Interviewer: The target is the putative Se/S carrier protein-like domain-containing protein from Sporomusaceae: MSEAKDRLISFASVHHAIKAEKLLTEAGVAVTALPTPREISISCGQCLLLAAKDQQQALAVLAQADVLWSKLYSRDQQQRVYELLSEYGRNL

The starting nanobody, numbered sequentially along its chain, is: QVQLVESGGGLVQAGGSLRLSCAASGRTDGILAMAWFRQAPGKEREFVAAVEFIGKTEYADSVKGRFTISRDNAKNTVFLQMNSLKPEDTAVYYCAASTMLKLGEDEEDYDYWGQGTQVTVSS

The two are predicted to dock like this:
């Protein structure tokens, strides 16, 4: 299995993306802020890119701080294929 | 995709205990919640317990205090410890998994389902 696949997290708003970036950086998770790729949405937005190994820590940090993320994708290292892995479920 | 396999069912006397296991295999990195449902003969399938990725749990009122759900993230396995079993707990127990981070109590909240394991509680 390749460790080169990474993770892309989308957010409900730019405000949540900015908060998420700060919190993850403070927790020692390396993240890169990116505009939402056209391959997954034609809408403007902000995403955070992080290594696959950091997924569990990142999601836990966001959940503990009530940051409203939206979708989690696996990204191929060649950036050609995005696969939806998970979604944030606020409502029952 | 994702396959769920239940084990641990069987026949037990009232007041006894059983531990159910559910192992997930395949593309499991997106699973954020797992649950147990059960279906008694002639009844609709009902929610029993759920656990999500960071450890929060939810239980049906009928099993609170008797059943404990837990998850081993390293092995993608969920367990249901069933204590103080009653004849009304007799059912086929189903494991379910979701790629959504929430403690869903409805069947529609879950994307993947196991085949079920029979639990029979005799009086």
């Amino acid at each position: 299995m390749s460790e080169a696949k990474d993770r892309l997290i989308s957010f409900a708003s730019v405000h949540h993306a900015i908060k998420a970036e700060k919190l993850l950086t403070e927790a020692g998770v390396a993240v890169t802020a990116l505009p939402t790729p056209r391959e997954i949405s034609i809408s403007c937005g902000q995403c955070l890119l992080l290594a696959a190994k950091d997924q569990q820590q990142a999601l836990a940090v966001l959940a503990q701080a009530d940051v409203l993320w939206s979708k989690l994708y696996s990204r191929d290292q060649q950036q050609r294929v995005y696969e939806l892995l998970s979604e944030y479920g606020r409502n029952l | 995709q994702v396959q769920l396999v239940e084990s641990g069912g069987g026949l037990v006397q009232a007041g006894g205990s059983l531990r159910l296991s559910c192992a997930a295999s395949g593309r499991t990195d997106g699973i954020l919640a797992m649950a147990w449902f059960r279906q008694a003969p002639g009844k609709e399938r009902e929610f029993v317990a759920a656990v999500e990725f960071i450890g929060k749990t939810e239980y049906a009122d009928s099993v609170k205090g008797r059943f404990t759900i837990s998850r081993d993230n390293a092995k993608n396995t969920v367990f249901l410890q069933m204590n103080s079993l009653k004849p009304e707990d007799t059912a086929v127990y189903y494991c379910a998994a979701s790629t959504m981070l929430k403690l869903g109590e409805d069947e529609e909240d879950y994307d993947y389902w196991g085949q079920g394991t029979q639990v029979t509680v005799s009086s």

All structures and binding effects here are computed, not measured.

What does L32G do in the binder's CDR1?

Designer: Leu32 rests against target Trp69 and Ser86. With glycine, predicted binding is weaker, and no reliable pose emerges. Removing the side chain probably leaves a hydrophobic gap. The starting design remains the reference.

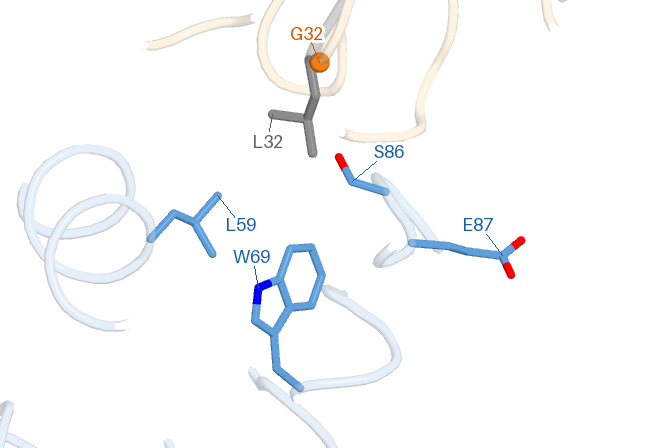
L32G overlaid on the reference pose near target Trp69 and Ser86, with the old side chain gray, the new residue orange and the target blue. Each close-up shows one of several predicted models, with close polar atoms joined by dashes; the text goes by what most predictions agree on, which may be fewer bonds.

Interviewer: What about R27K with L101G?

Designer: Binder Arg27 forms a salt bridge with target Glu83, near the like-charged Lys5. In CDR3, Leu101 touches target Tyr88 and pairs backbones with Glu87. Predicted binding is reduced, and the pose is uncertain. Glycine may sacrifice packing and loosen the loop, though neither replacement is isolated.

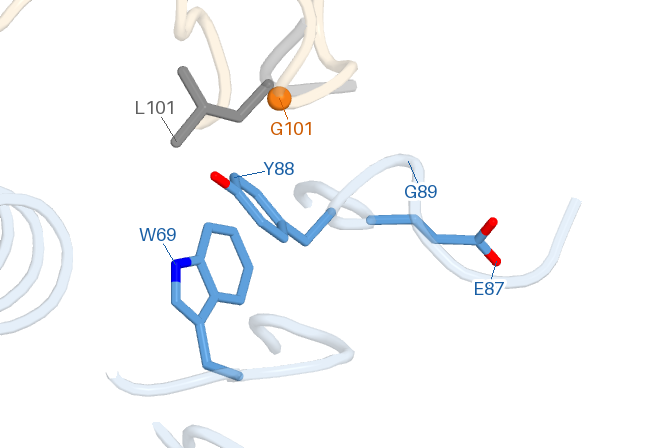
L101G beside target Trp69, Glu87 and Tyr88.

Interviewer: And L32R with I54N?

Designer: Leu32 meets target Trp69 and Ser86, while Ile54 in CDR2 lies against Ala60 and Ala63 of a target helix. The pair weakens predicted binding and gives no dependable pose. Polar groups plausibly suit these largely nonpolar surfaces poorly.

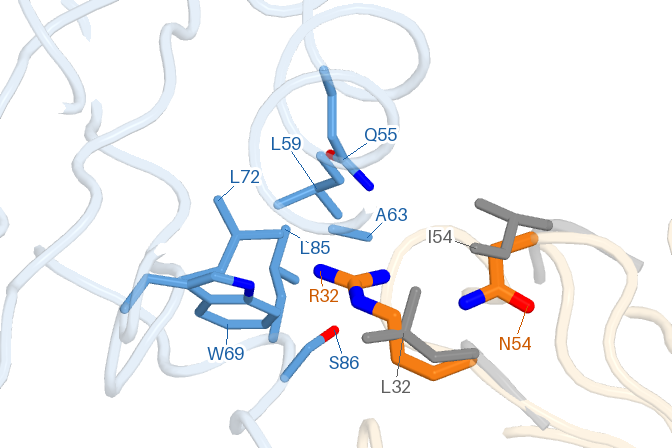
L32R and I54N overlaid on the reference pose near target Ala63, Trp69 and Ser86.

Interviewer: How do T99H, L101W and K102R fare together?

Designer: Binder Thr99 and Leu101 pair backbones with target Glu87, Leu101 also meets Tyr88, and Lys102 only grazes the target's tail. Predicted binding is weaker, with the placement unresolved. The bulky rings might disturb the backbone pairing.

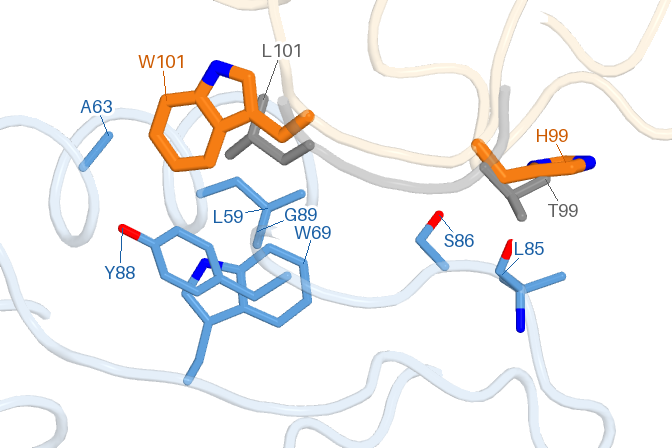
L101W and T99H near target Trp69, Leu85 and Tyr88.

Interviewer: What happens with G30S and E52N?

Designer: Binder Gly30 makes a backbone hydrogen bond to target Ser86, and Glu52 has no lasting contact. Predicted binding is improved, so this becomes the reference. Ser30 keeps the bond and touches target Leu85, while Asn52 still lacks a steady partner. Elsewhere, binder Met100 meets target Arg90, and binder Leu101 and Lys102 gain backbone bonds with target Tyr88. CDR3 seems better seated, but either replacement could be responsible.

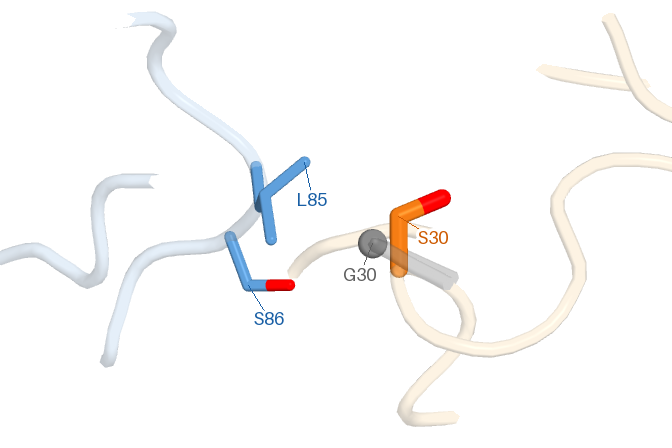
G30S beside target Leu85 and Ser86.

Interviewer: What does M100Y do from there?

Designer: Met100 lies over target Gly89 and Arg90. Tyrosine reduces predicted binding. It keeps those contacts and adds packing and a hydrogen bond with target Glu87, but binder Phe53 loses touch with target Ala60. Accommodating the ring may shift the binder, so a local gain carries a distant cost.

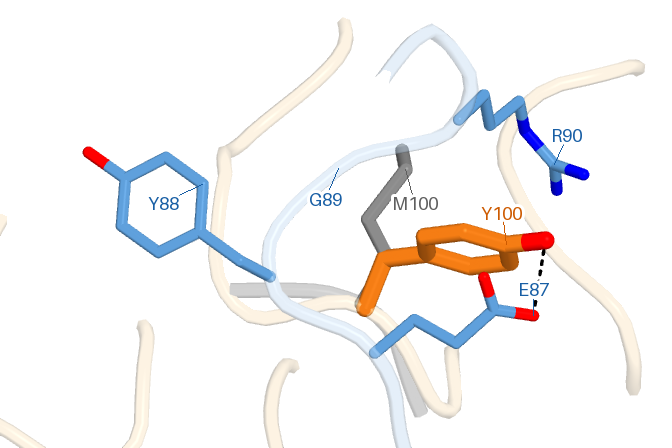
M100Y beside target Glu87, Gly89 and Arg90.

Interviewer: Suppose D29W, T99V and M100N are combined?

Designer: Binder Asp29 has a salt bridge to target Arg7 and a backbone bond to Gln55. Thr99 bonds to target Glu87 and Arg90, and Met100 covers target Gly89 and Arg90. Predicted binding is far weaker, without a trustworthy pose. Losing the charge pair is one plausible cause among several.

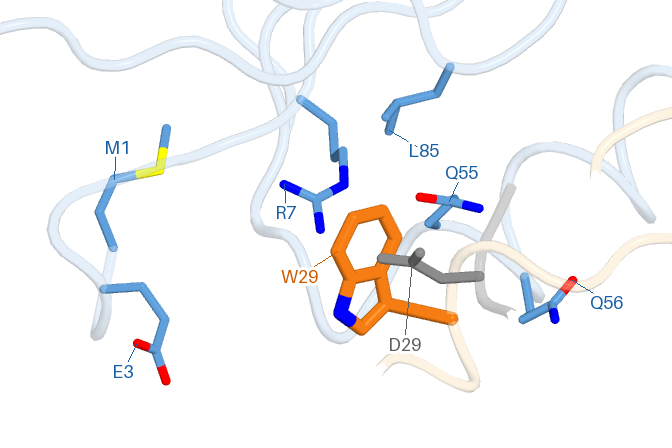
D29W near target Arg7 and Gln55.

Interviewer: And R27F alone?

Designer: Arg27 pairs with target Glu83. Predicted binding is essentially unchanged, and the reference keeps arginine. Phenylalanine leans on target Leu85 instead, apparently trading a salt bridge for nonpolar contact of similar worth.

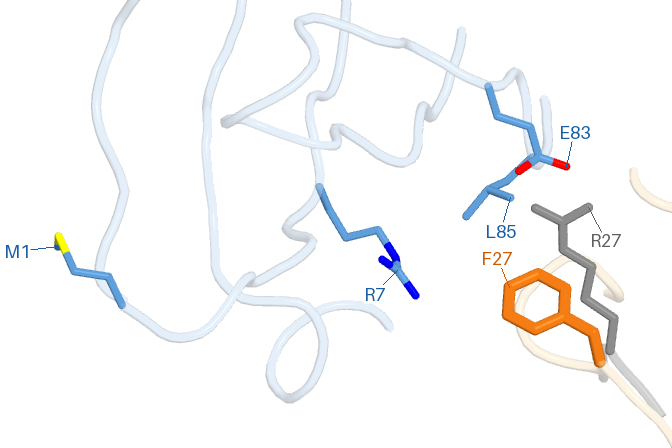
R27F near target Glu83 and Leu85.

Interviewer: How about F53L in CDR2?

Designer: Phe53 sits on target Leu59 and Ala60. Leucine sharply reduces predicted binding and leaves the pose in doubt. It is still hydrophobic, so the ring's breadth or flatness probably matters.

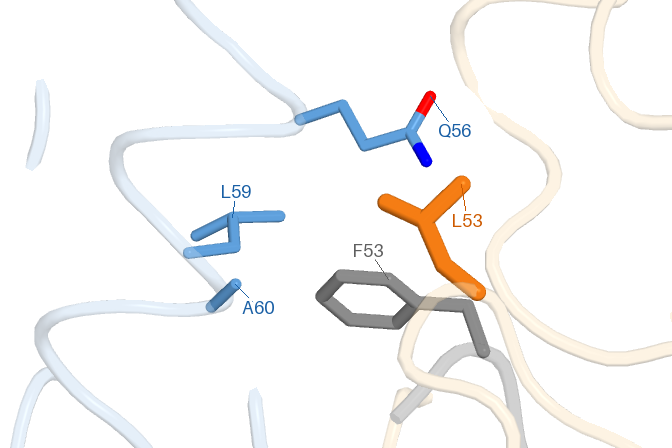
F53L beside target Gln56, Leu59 and Ala60.

Interviewer: And F53Q?

Designer: This replaces the same ring on target Leu59 and Ala60. Predicted binding is again much weaker, with no clear placement. A flexible amide seems a poor substitute for an aromatic face on this helix.

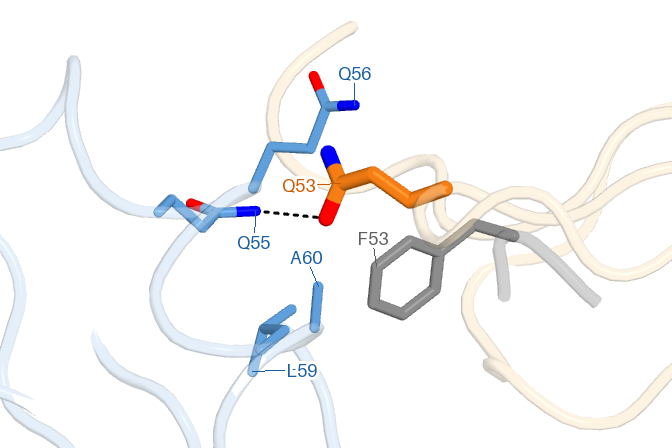
F53Q beside target Gln56, Leu59 and Ala60.

Interviewer: What about I54F next door?

Designer: Ile54 touches target Ala63 in the reference. Predicted binding is greatly reduced, and the new contacts are uncertain. There may be too little room for another ring.

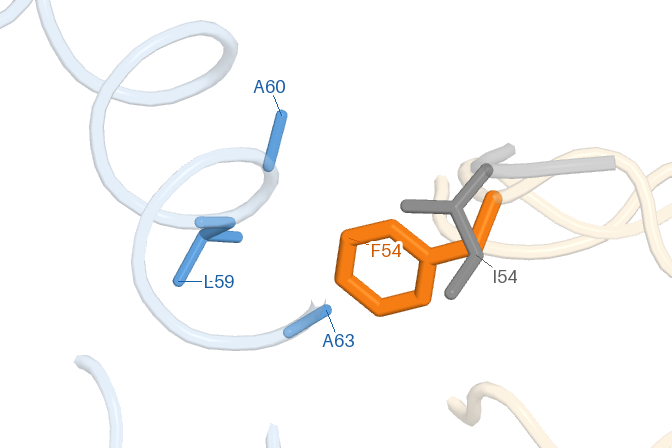
I54F near target Leu59, Ala60 and Ala63.

Interviewer: What does L32I do?

Designer: Leu32 now nestles among target Leu59, Trp69 and Ser86. Its isomer gives far weaker predicted binding and no settled pose. Isoleucine branches closer to the backbone, which suggests this site selects for shape as well as hydrophobicity.

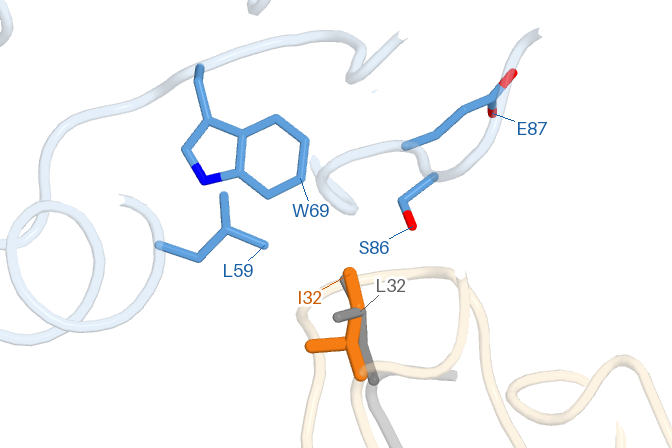
L32I among target Leu59, Trp69 and Ser86.

Interviewer: And N52E with D109A?

Designer: Binder Asn52 has no steady contact, while Asp109 has a backbone hydrogen bond to target Arg90. Predicted binding is much reduced, with no reliable pose. The contacts don't explain this well, since alanine retains the backbone and position 52 lacks a partner.

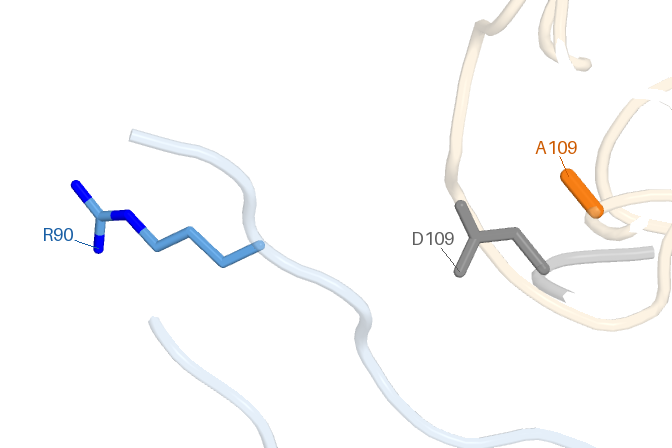
D109A beside target Arg90.

Interviewer: How does A33S with K102G compare?

Designer: Binder Ala33 makes no consistent contact, and Lys102 pairs backbones with target Tyr88. This design's predicted binding is far weaker and its pose unclear. Glycine could make the paired segment too flexible, though Ser33 may contribute.

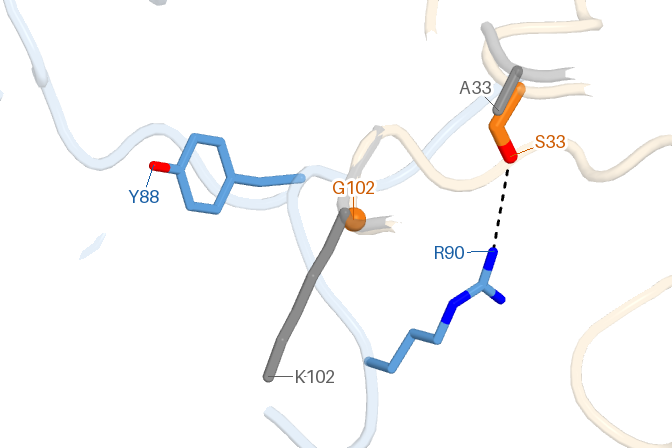
K102G and A33S with target Tyr88 and Arg90.

Interviewer: What about S30G, T99I and M100I?

Designer: Ser30 contacts target Leu85 and Ser86, Thr99 bonds to target Glu87 and Arg90, and Met100 covers target Gly89 and Arg90. Predicted binding is stronger, making this the reference. Gly30 keeps only the Ser86 bond. Ile99 loses the Arg90 bond, retains the backbone pairing and packs against target Leu85 and Ser86, while Ile100 additionally reaches Glu87. Isoleucine at 99 plausibly suits the target strand, being branched like threonine but nonpolar, although its effect isn't isolated.

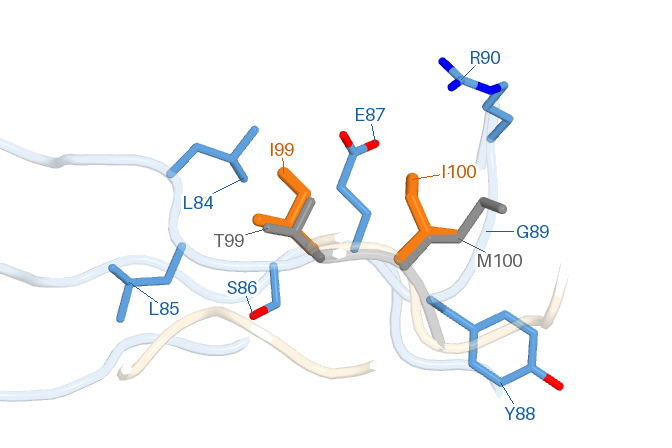
T99I and M100I along target Leu85, Ser86, Glu87 and Arg90.

Interviewer: What does G30Y do to that design?

Designer: Gly30 bonds through its backbone to target Ser86. Tyrosine makes predicted binding much weaker, and no convincing pose results. Since glycine and serine both fit, crowding is a likely reason.

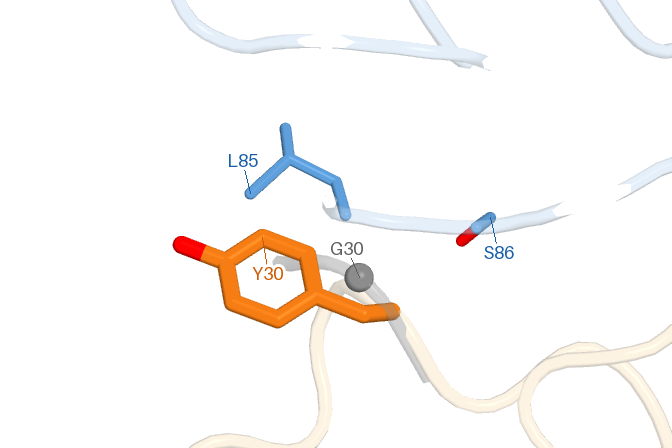
G30Y beside target Leu85 and Ser86.

Interviewer: And L32Y with L101K?

Designer: Both leucines touch target Trp69. Leu32 also meets target Leu59 and Ser86, and Leu101 meets target Tyr88 and bonds to Glu87. Predicted binding is greatly reduced, with the placement uncertain. A larger ring and a charge may each disrupt this hydrophobic cluster.

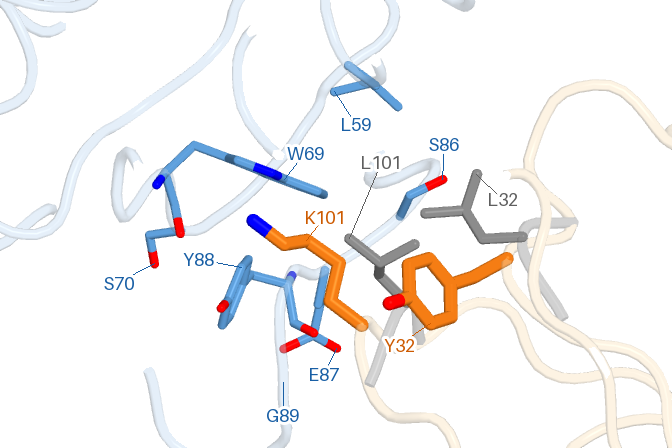
L101K and L32Y overlaid on the reference pose near target Leu59, Trp69 and Tyr88.

Interviewer: How does G30S fare with I100W?

Designer: Gly30 bonds to target Ser86, and Ile100 rests on target Glu87, Gly89 and Arg90. Predicted binding is far weaker, with no dependable pose. Serine is tolerated in an earlier reference, so tryptophan's bulk is the likelier cause.

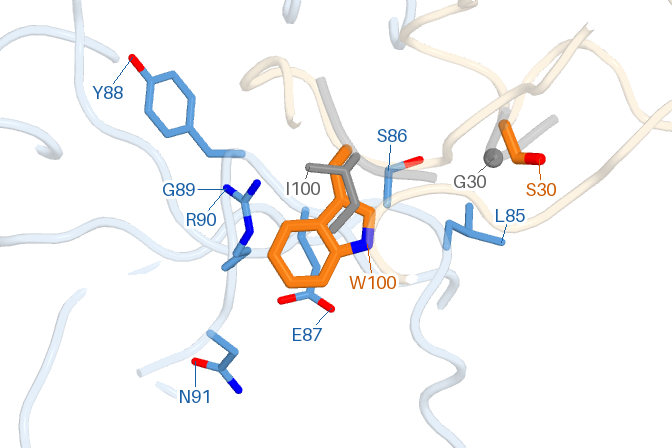
I100W and G30S near target Ser86, Glu87, Gly89 and Arg90.

Interviewer: And I100M?

Designer: Ile100 has those same contacts with target Glu87, Gly89 and Arg90. Methionine improves predicted binding and is kept. It touches the same residues, while binder Ile99 gains packing against Glu87. A flexible, unbranched chain may let its neighbor settle closer.

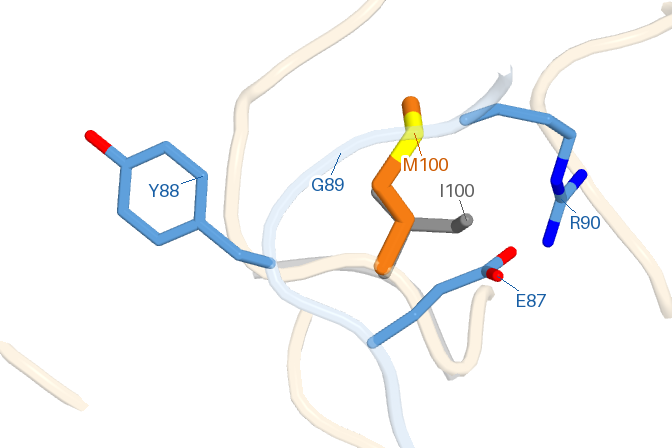
I100M beside target Glu87, Gly89 and Arg90.

Interviewer: Which design is best overall?

Designer: This one, which differs from the start by E52N and T99I. Its predicted binding is far stronger than the start's, and its modelled interface is moderately confident. Its sequence is: QVQLVESGGGLVQAGGSLRLSCAASGRTDGILAMAWFRQAPGKEREFVAAVNFIGKTEYADSVKGRFTISRDNAKNTVFLQMNSLKPEDTAVYYCAASIMLKLGEDEEDYDYWGQGTQVTVSS

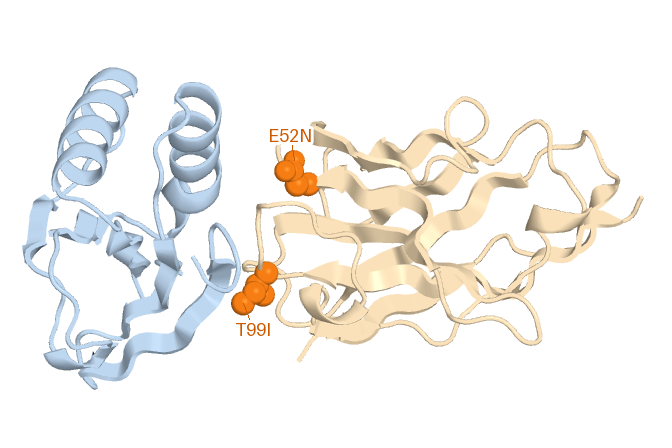
The final complex, with the target pale blue, the binder pale orange and the E52N and T99I side chains as orange spheres.

Interviewer: What does this target want from a binder?

Designer: The predictions favor a CDR3 whose backbone at 99, 101 and 102 pairs with target Glu87 and Tyr88. Nonpolar side chains accompany it: Ile99 along the target strand, flexible Met100 over target Gly89 and Arg90, and Leu101 against target Trp69 and Tyr88.

They also favor binder Leu32 against target Leu59 and Trp69, aromatic Phe53 and compact Ile54 on the helix, and a small residue at 30. Binder Asp29 and Asp111 supply negative charges for target Arg7 and Arg90, respectively. Asn52 accompanies the better designs without an obvious role, and position 27 accepts arginine or phenylalanine.

The predictions argue against rings at 30, 54 and 100, and against even conservative replacements at 32 and 53. Less certainly, because those replacements come in combinations, they disfavor glycine at 101 or 102, charges in the hydrophobic cluster and the loss of Asp29.